Student: An arginine juts from a helix at this site, near a patch of hydrophobic side chains. The protein is a response regulator from Campylobacterota, possibly just one domain, and the binder is a nanobody, numbered sequentially along its chain.

Target: MKKIAIIDDETSILDILERFLSRKNLFDIHTFENPLTALDSIQKNNYDLILCDIMMPQMNGIELVKKIREIKPTQKIIMITAFSTEDKMIECDGIGVDDYLTKPFISMRDVENKVLDAINL

Starting binder: QVQLVESGGGLVQAGGSLRLSCAASGNFSDLVSVGWYRQTPGSQRELVATIIIDYDKGAGNTNYVDSVKGRFTISGDNAKNTVYLQMSSLKPEDTAVYYCNLEDLLSVDDDKYNYWGQGTQVTVSS

A model of the two together, with the target as the first chain:
């Protein structure tokens, strides 16, 4: 099974994504509401994909991705944004993420398709 | 099979209110996304509002497009398998056919997860 880390301070989003992406037994889903706990796990584990929310109160997702790149320079990362804005997309483009997901998730199957594309399934 | 029945549409004067209902029946999982969409002739179907219905944890996350924020409220009654769209301060530009959509978030069947109602007409006169 492919291992996926999902990092978001909204526990309801984590619960929904985990239940949805786990339903077909294709993915091993690891959820984190605390970005520091996520960093510790990423140092100790190999994730095939990381979904990372931008707006988190303890450490924003852009800062988190920069720290991940120091540890895992080639890590596949999809950023989650509430509403895409030009300045946030420009900053994320500068650090080199693989794709974006915009909240709210209008179609959860589109979320799944982006995950499958990023991990080449 | 899932069926969606919309009701509550009609003719209303600008500034008025309507309450749309979407009653769901059939086999679906304990986690669904229910949305209201609207469409005018010659345009694509536009999202209006969504609500996540979790029959284990209760109704939760709602979302609205900017043009209806503060005027429309989406809510659910899980005991009746019904979702409502309360529309207030209606404007002539809200005139459209309103469709209910249900996505079964836990379905593993790629062909049987997304369901639409037949639509209900809302007409707002100036």
């Amino acid at each position: 099974m492919k291992k996926i880390a999902i990092i978001d301070d909204e526990t309801s989003i984590l619960d929904i994504l985990e239940r949805f992406l786990s339903r077909k037994n294709l993915f091993d889903i690891h959820t984190f509401e605390n970005p520091l706990t996520a960093l510790d796990s990423i140092q100790k584990n190999n994730y095939d994909l990381i979904l990372c929310d931008i707006m988190m109160p303890q450490m924003n997702g852009i800062e988190l991705v920069k720290k991940i790149r120091e540890i895992k320079p080639t890590q596949k990362i999809i950023m989650i944004t509430a509403f895409s804005t030009e300045d946030k997309m420009i900053e994320c483009d500068g650090i080199g993420v693989d794709d974006y997901l915009t909240k709210p998730f209008i179609s959860m199957r589109d979320v799944e398709n982006k995950v499958l594309d990023a991990i080449n399934l | 099979q899932v069926q969606l029945v919309e009701s509550g549409g009609g003719l209303v004067q600008a500034g008025g209110s309507l309450r749309l209902s979407c009653a769901a029946s059939g086999n679906f999982s304990d986690l669904v996304s229910v949305g209201w969409y609207r469409q005018t002739p010659g345009s694509q179907r536009e999202l209006v509002a969504t609500i996540i219905i979790d029959y284990d944890k209760g109704a939760g996350n709602t979302n609205y497009v900017d043009s209806v924020k503060g005027r429309f409220t989406i809510s659910g009654d899980n005991a009746k398998n019904t979702v409502y769209l309360q529309m207030s301060s209606l404007k002539p530009e809200d005139t459209a056919v309103y469709y209910c959509n249900l996505e079964d978030l836990l379905s593993v069947d790629d062909d049987k997860y997304n369901y639409w109602g037949q639509g209900t007409q809302v007409t707002v006169s100036s």

Tutor: That is the target's Arg109, which faces the binder's CDR3 loop. All structures and effects here are computed predictions, and real binding may differ. Each mutant is compared with its parent, the best design so far.

Student: Give me a call on Y113T: keep, cut, or indifferent?

Tutor: Cut; predicted binding worsens. Threonine still rests against the target's Arg109, as tyrosine does, but binder Ser107 loses its backbone hydrogen bond to that arginine, which may explain the drop.

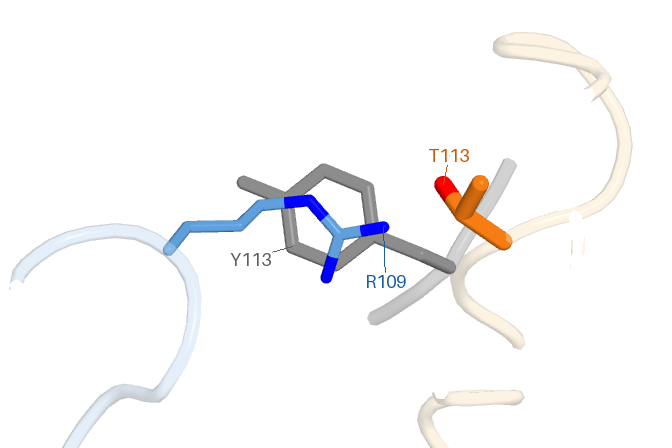
Y113T beside target Arg109, with the old side chain gray, the new one orange and target residues blue. The close-ups each come from a single predicted structure, whose polar contacts are dashed; the description keeps to bonds found in a majority of the models.

Student: Is complex formation favoured or disfavoured by S107N/Y113R?

Tutor: Strongly disfavoured, the model predicts. The new arginine pairs with target Glu112 but sits near the like charges of Arg23 and Arg109. Target Arg109 loses its backbone hydrogen bonds with binder positions 104 and 107 and its salt bridge with binder Glu103. Repulsion is plausible, though either substitution could contribute.

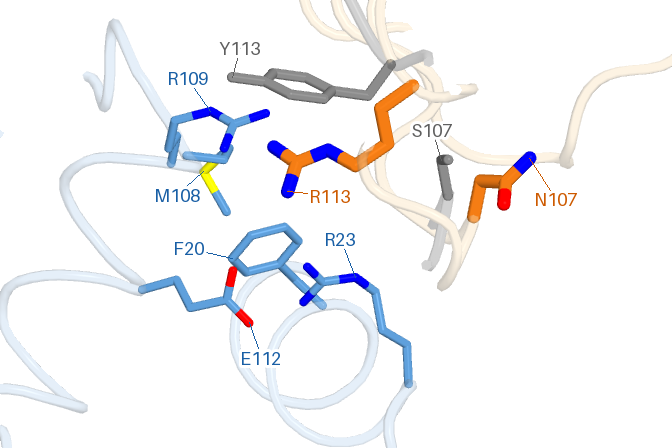
S107N/Y113R with target Arg23, Arg109 and Glu112.

Student: Where does V108D land relative to the parent?

Tutor: Below it in predicted binding. Binder Val108 lies against target Arg23 and Lys24, while aspartate hardly reaches them. Their long carbon stems seem to suit a nonpolar neighbour better than a short acid.

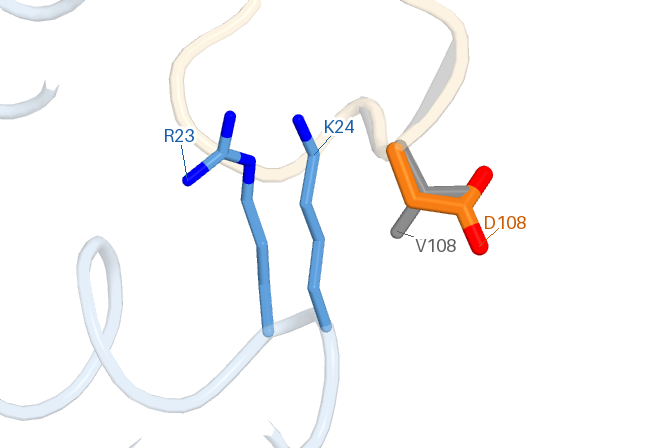
V108D beside target Arg23 and Lys24.

Student: Does V108I bind less well than the parent?

Tutor: No, it is expected to bind about as well. Isoleucine covers the same two target residues, with no evident gain from its extra carbon. Valine stays.

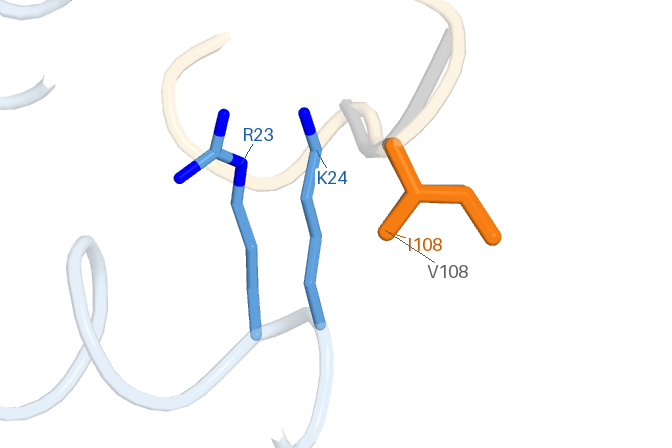
V108I beside target Arg23 and Lys24.

Student: I'm deciding whether to order D54E. Does it bind better or worse?

Tutor: Better, by prediction, so it becomes the parent. This CDR2 acid keeps its salt bridge to target Arg19 and remains near Asp15, but now also leans on Ile16. Binder Asp56 gains a bridge to Arg19 too. The longer side chain probably fits this stretch more comfortably.

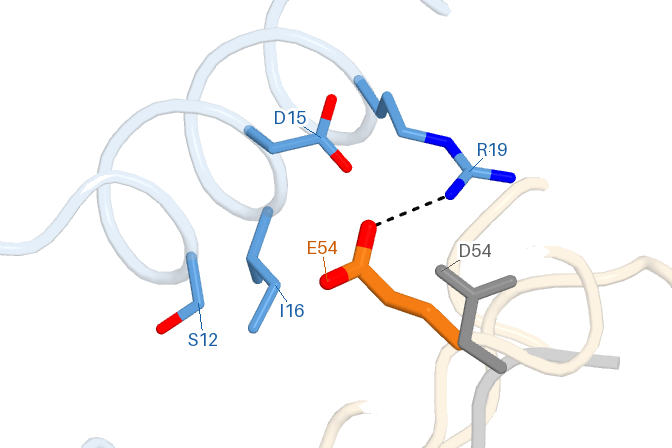
D54E with target Asp15, Ile16 and Arg19.

Student: Keep or cut S33M/L105I?

Tutor: Keep; predicted binding improves, and both substitutions carry forward. In CDR1, serine has no stable contact, whereas methionine reaches target Phe105 and Ile106. Binder Ile105 retains leucine's contact with target Met108, adding Phe20 and a backbone hydrogen bond to Arg109. Binder Glu103 also settles against target Ser107 and Met108. Fuller hydrophobic coverage likely helps, but neither substitution can be credited alone.

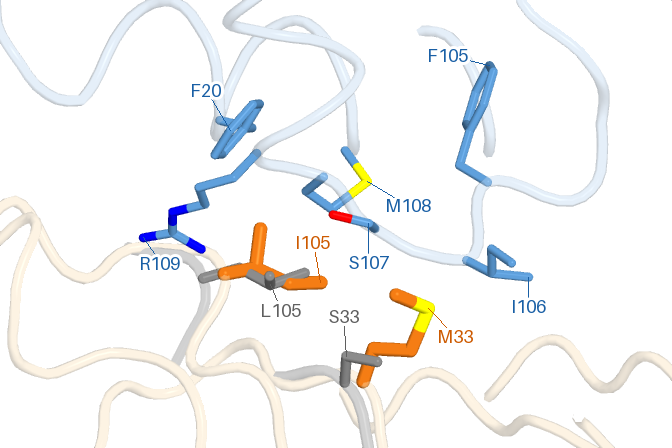
S33M/L105I with target Phe20, Phe105, Ile106, Met108 and Arg109.

Student: Does S107L/Y113S favour or disfavour the complex?

Tutor: The prediction disfavours it. Leucine preserves the backbone bonds to target Arg23 and Arg109, but Ser113 only grazes Arg109. Despite new contacts elsewhere, binder Met33 leaves target Phe105 and Ile106, and binder Leu31 leaves Arg19, which may be the cost.

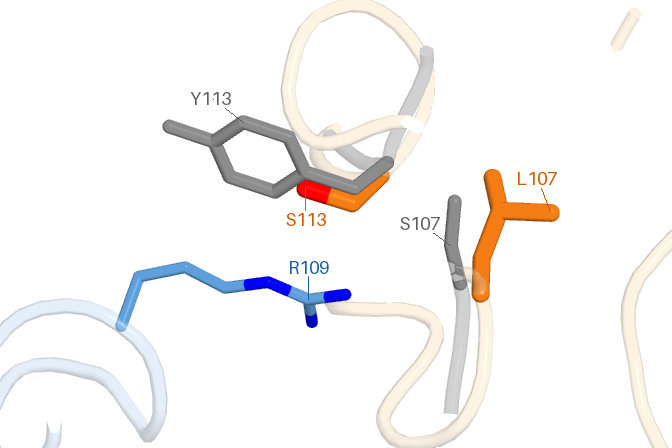
S107L/Y113S beside target Arg109.

Student: Where does D104I land?

Tutor: Far below the parent in the model. The backbone bond to target Arg109 survives, yet binder Met33 shifts from target Phe105 and Ile106 to Ser107 and Met108, and binder Leu31 loses Arg19. The aspartate may support the loop's shape, or suit the positive surface nearby.

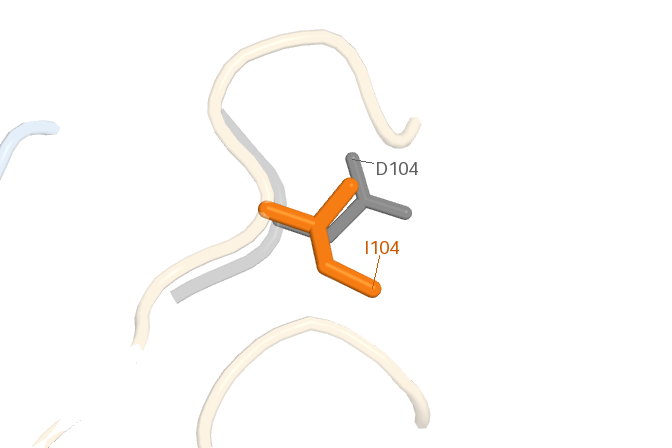
D104I, with no target residue close enough to draw.

Student: Does S107F/Y113V bind less well?

Tutor: Yes, much less well, by prediction. Valine still touches target Arg109, but Phe107 lacks serine's backbone bond to Arg23. New salt bridges from binder Asp110 to both arginines do not compensate. The ring may distort the loop, though the two substitutions' effects can't be separated.

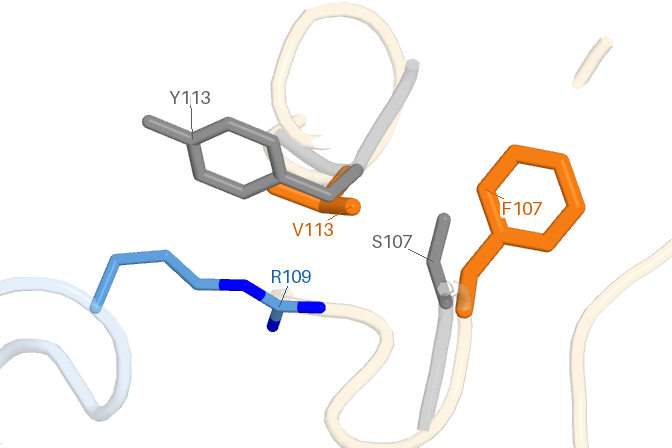
S107F/Y113V beside target Arg109.

Student: If I order K57H/I105F, should I expect better or worse binding?

Tutor: Expect far worse. Histidine gives up lysine's salt bridge to target Asp15 and finds no lasting partner. Binder Phe105 keeps target Met108 and reaches Ile16, but loses Phe20 and the backbone bond to Arg109. Either loss could matter.

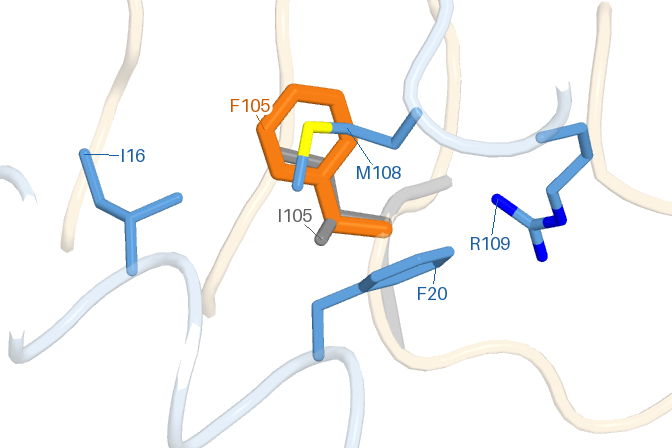
I105F with target Ile16, Phe20, Met108 and Arg109.

Student: What's your call on L31I/I105Q?

Tutor: Cut; predicted binding falls sharply. In the parent, binder Leu31 touches target Arg19, and binder Ile105 sits against Phe20 and Met108. The mutant cannot be placed reliably, so its contacts are unknown. A polar amide on that hydrophobic patch is a suspect, but only that.

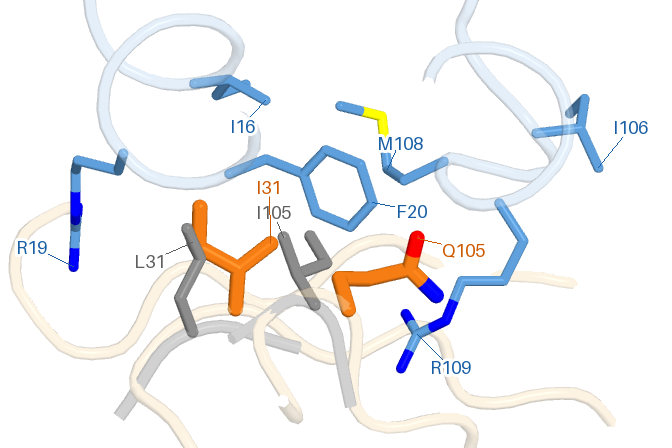
L31I/I105Q with target Arg19, Phe20 and Met108.

Student: Is complex formation favoured by S107N/V108Y?

Tutor: No, it is predicted to be strongly disfavoured. Asparagine keeps both backbone bonds, while tyrosine holds target Arg23 but loses Lys24. Binder Asp110 gains bridges to Arg23 and Arg109, so the contacts explain little of so large a drop.

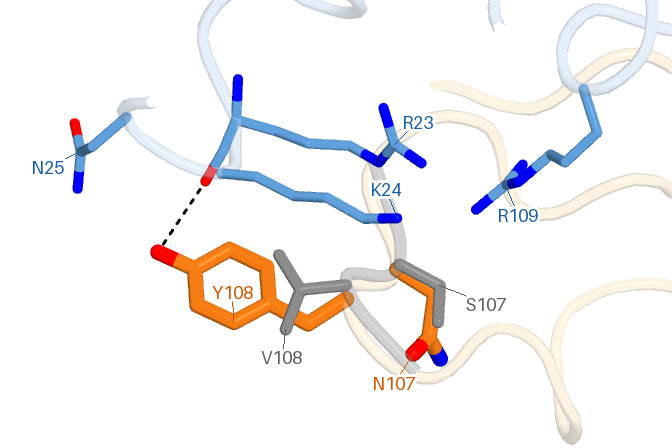
S107N/V108Y with target Arg23, Lys24 and Arg109.

Student: Where does L106Q stand against the parent?

Tutor: Far below it in predicted binding. Binder Leu106 lies along target Arg19, while glutamine only brushes Arg19, Phe20 and Arg23. Binder Glu103 also loses target Ser107. Arginine's stem again seems to want close nonpolar contact.

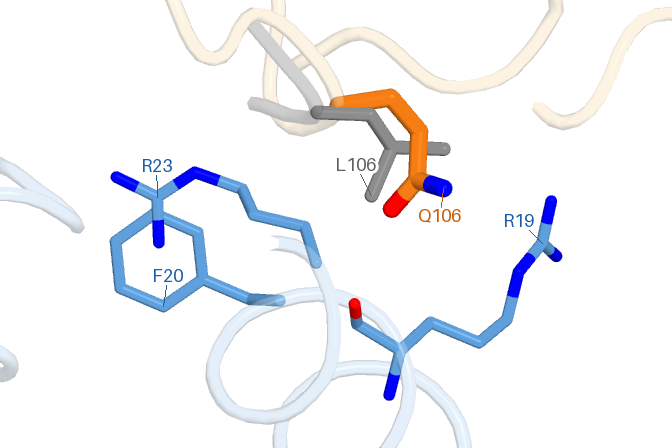
L106Q with target Arg19, Phe20 and Arg23.

Student: Does E103F bind less well than the parent?

Tutor: Yes, the predicted loss is large. Glutamate forms a salt bridge with target Arg109 and hydrogen-bonds to the backbone of Met108 and Arg109. Phenylalanine touches both residues but can supply neither kind of bond. Binder Asp104, Met33 and Ile52 lose contacts too, suggesting that the carboxylate anchors the wider interface.

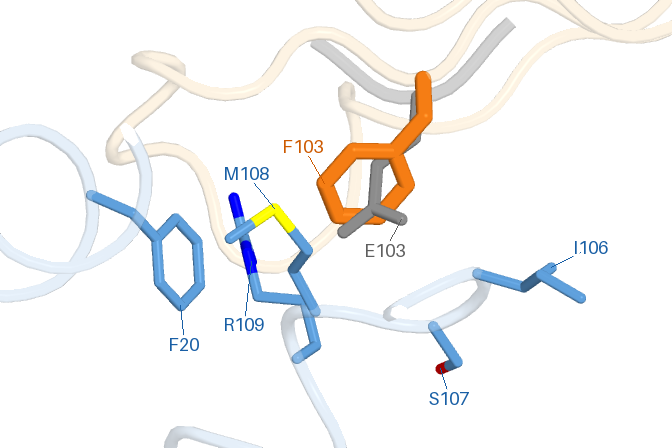
E103F with target Ser107, Met108 and Arg109.

Student: Before I order L106P, is it better or worse?

Tutor: Worse; modelled binding drops. Proline trades target Arg19 for Phe20 and Arg23, and the whole binder shifts. Binder Asp30 takes over Glu54's bridge to Arg19, while binder Met33 and Leu47 leave target Ile106. Proline's rigid backbone may force that rearrangement.

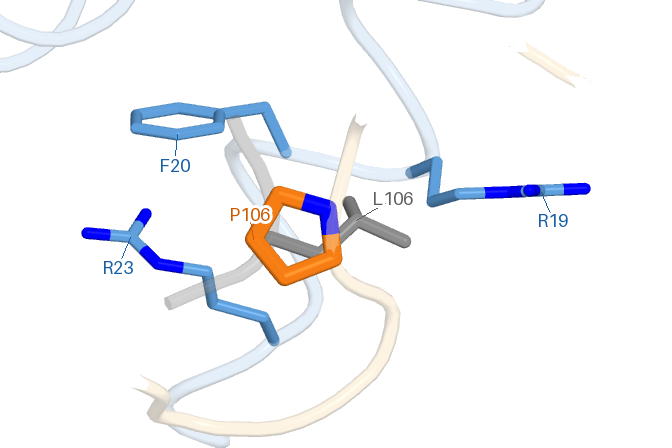
L106P with target Arg19, Phe20 and Arg23.

Student: And Y113T on the current parent: keep, cut, or indifferent?

Tutor: Indifferent; predicted binding is about flat, so tyrosine stays. Threonine again touches target Arg109, and this time binder Ser107 keeps its bond. The ring's value seems to depend on the rest of the interface.

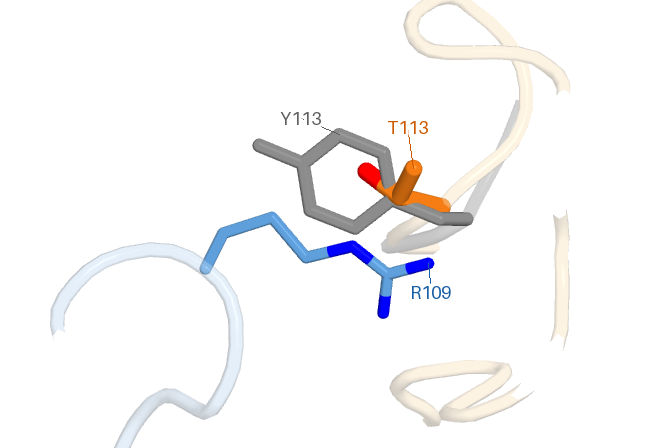
Y113T beside target Arg109.

Student: Does V108Y alone favour or disfavour the complex?

Tutor: It is predicted to disfavour it. Tyrosine scarcely meets target Arg23 and Lys24, where valine sits snugly. Since isoleucine is tolerated and aspartate is not, a compact aliphatic side chain appears to fit best.

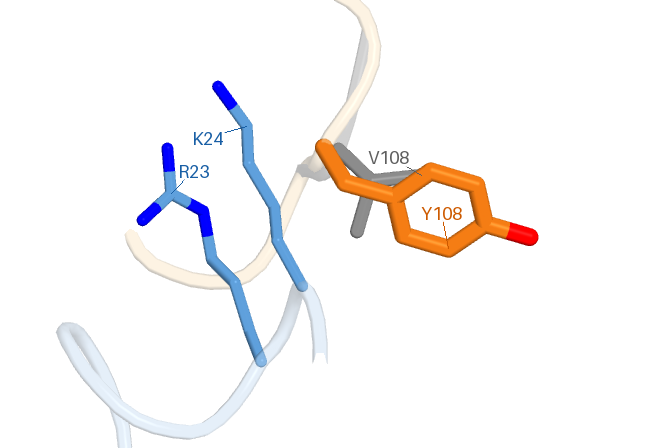
V108Y beside target Arg23 and Lys24.

Student: Where does D104F land?

Tutor: Below the parent, the model says. As with isoleucine, the backbone bond to target Arg109 remains, but binder Met33 slides off target Phe105 and Ile106, and binder Leu31 leaves Arg19. A new bond from binder Tyr37 to the backbone of target Ile106 rescues neither mutant. Aspartate's role is probably indirect.

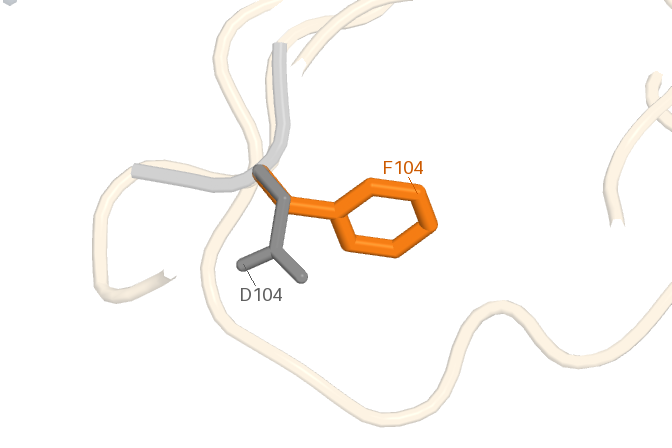
D104F, with no target residue close enough to draw.

Student: Which design comes out best overall?

Tutor: The one carrying S33M/D54E/L105I. It has a confidently modelled interface and is predicted to bind far better than the start.

Final binder: QVQLVESGGGLVQAGGSLRLSCAASGNFSDLVMVGWYRQTPGSQRELVATIIIEYDKGAGNTNYVDSVKGRFTISGDNAKNTVYLQMSSLKPEDTAVYYCNLEDILSVDDDKYNYWGQGTQVTVSS

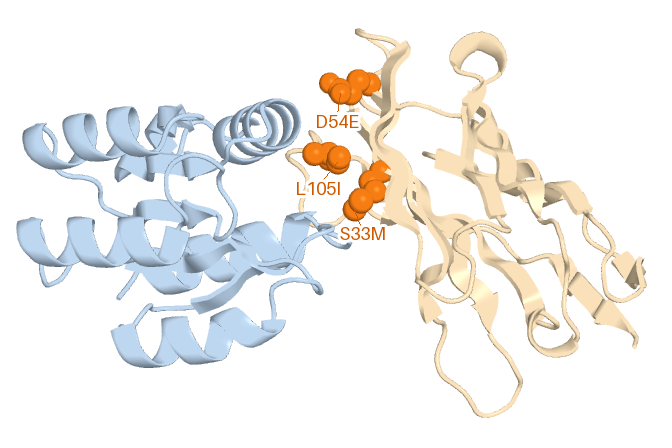
The final complex, with the target pale blue, the binder pale orange and side chains that differ from the start as orange spheres.

Student: So what does this target want from a binder?

Tutor: The predictions favour acids facing its arginines: binder Glu103 at target Arg109, and binder Glu54 and Asp56 at target Arg19. They also favour hydrophobic cover, with binder Met33 on target Phe105 and Ile106, and binder Ile105 on target Phe20 and Met108, though those two arrive together. The stems of the target's Arg19, Arg23 and Lys24 suit aliphatic partners: leucine at binder position 106, and valine or isoleucine at 108.

On the binder, they favour keeping Asp104 and, less certainly, Ser107 and Lys57, which change only in double mutants. Position 113 can take tyrosine or threonine in the final design. Avoid hydrophobic replacements for the acids at 103 and 104, glutamine or proline at 106, aspartate or tyrosine at 108, and probably added positive charge beside the target's Arg109.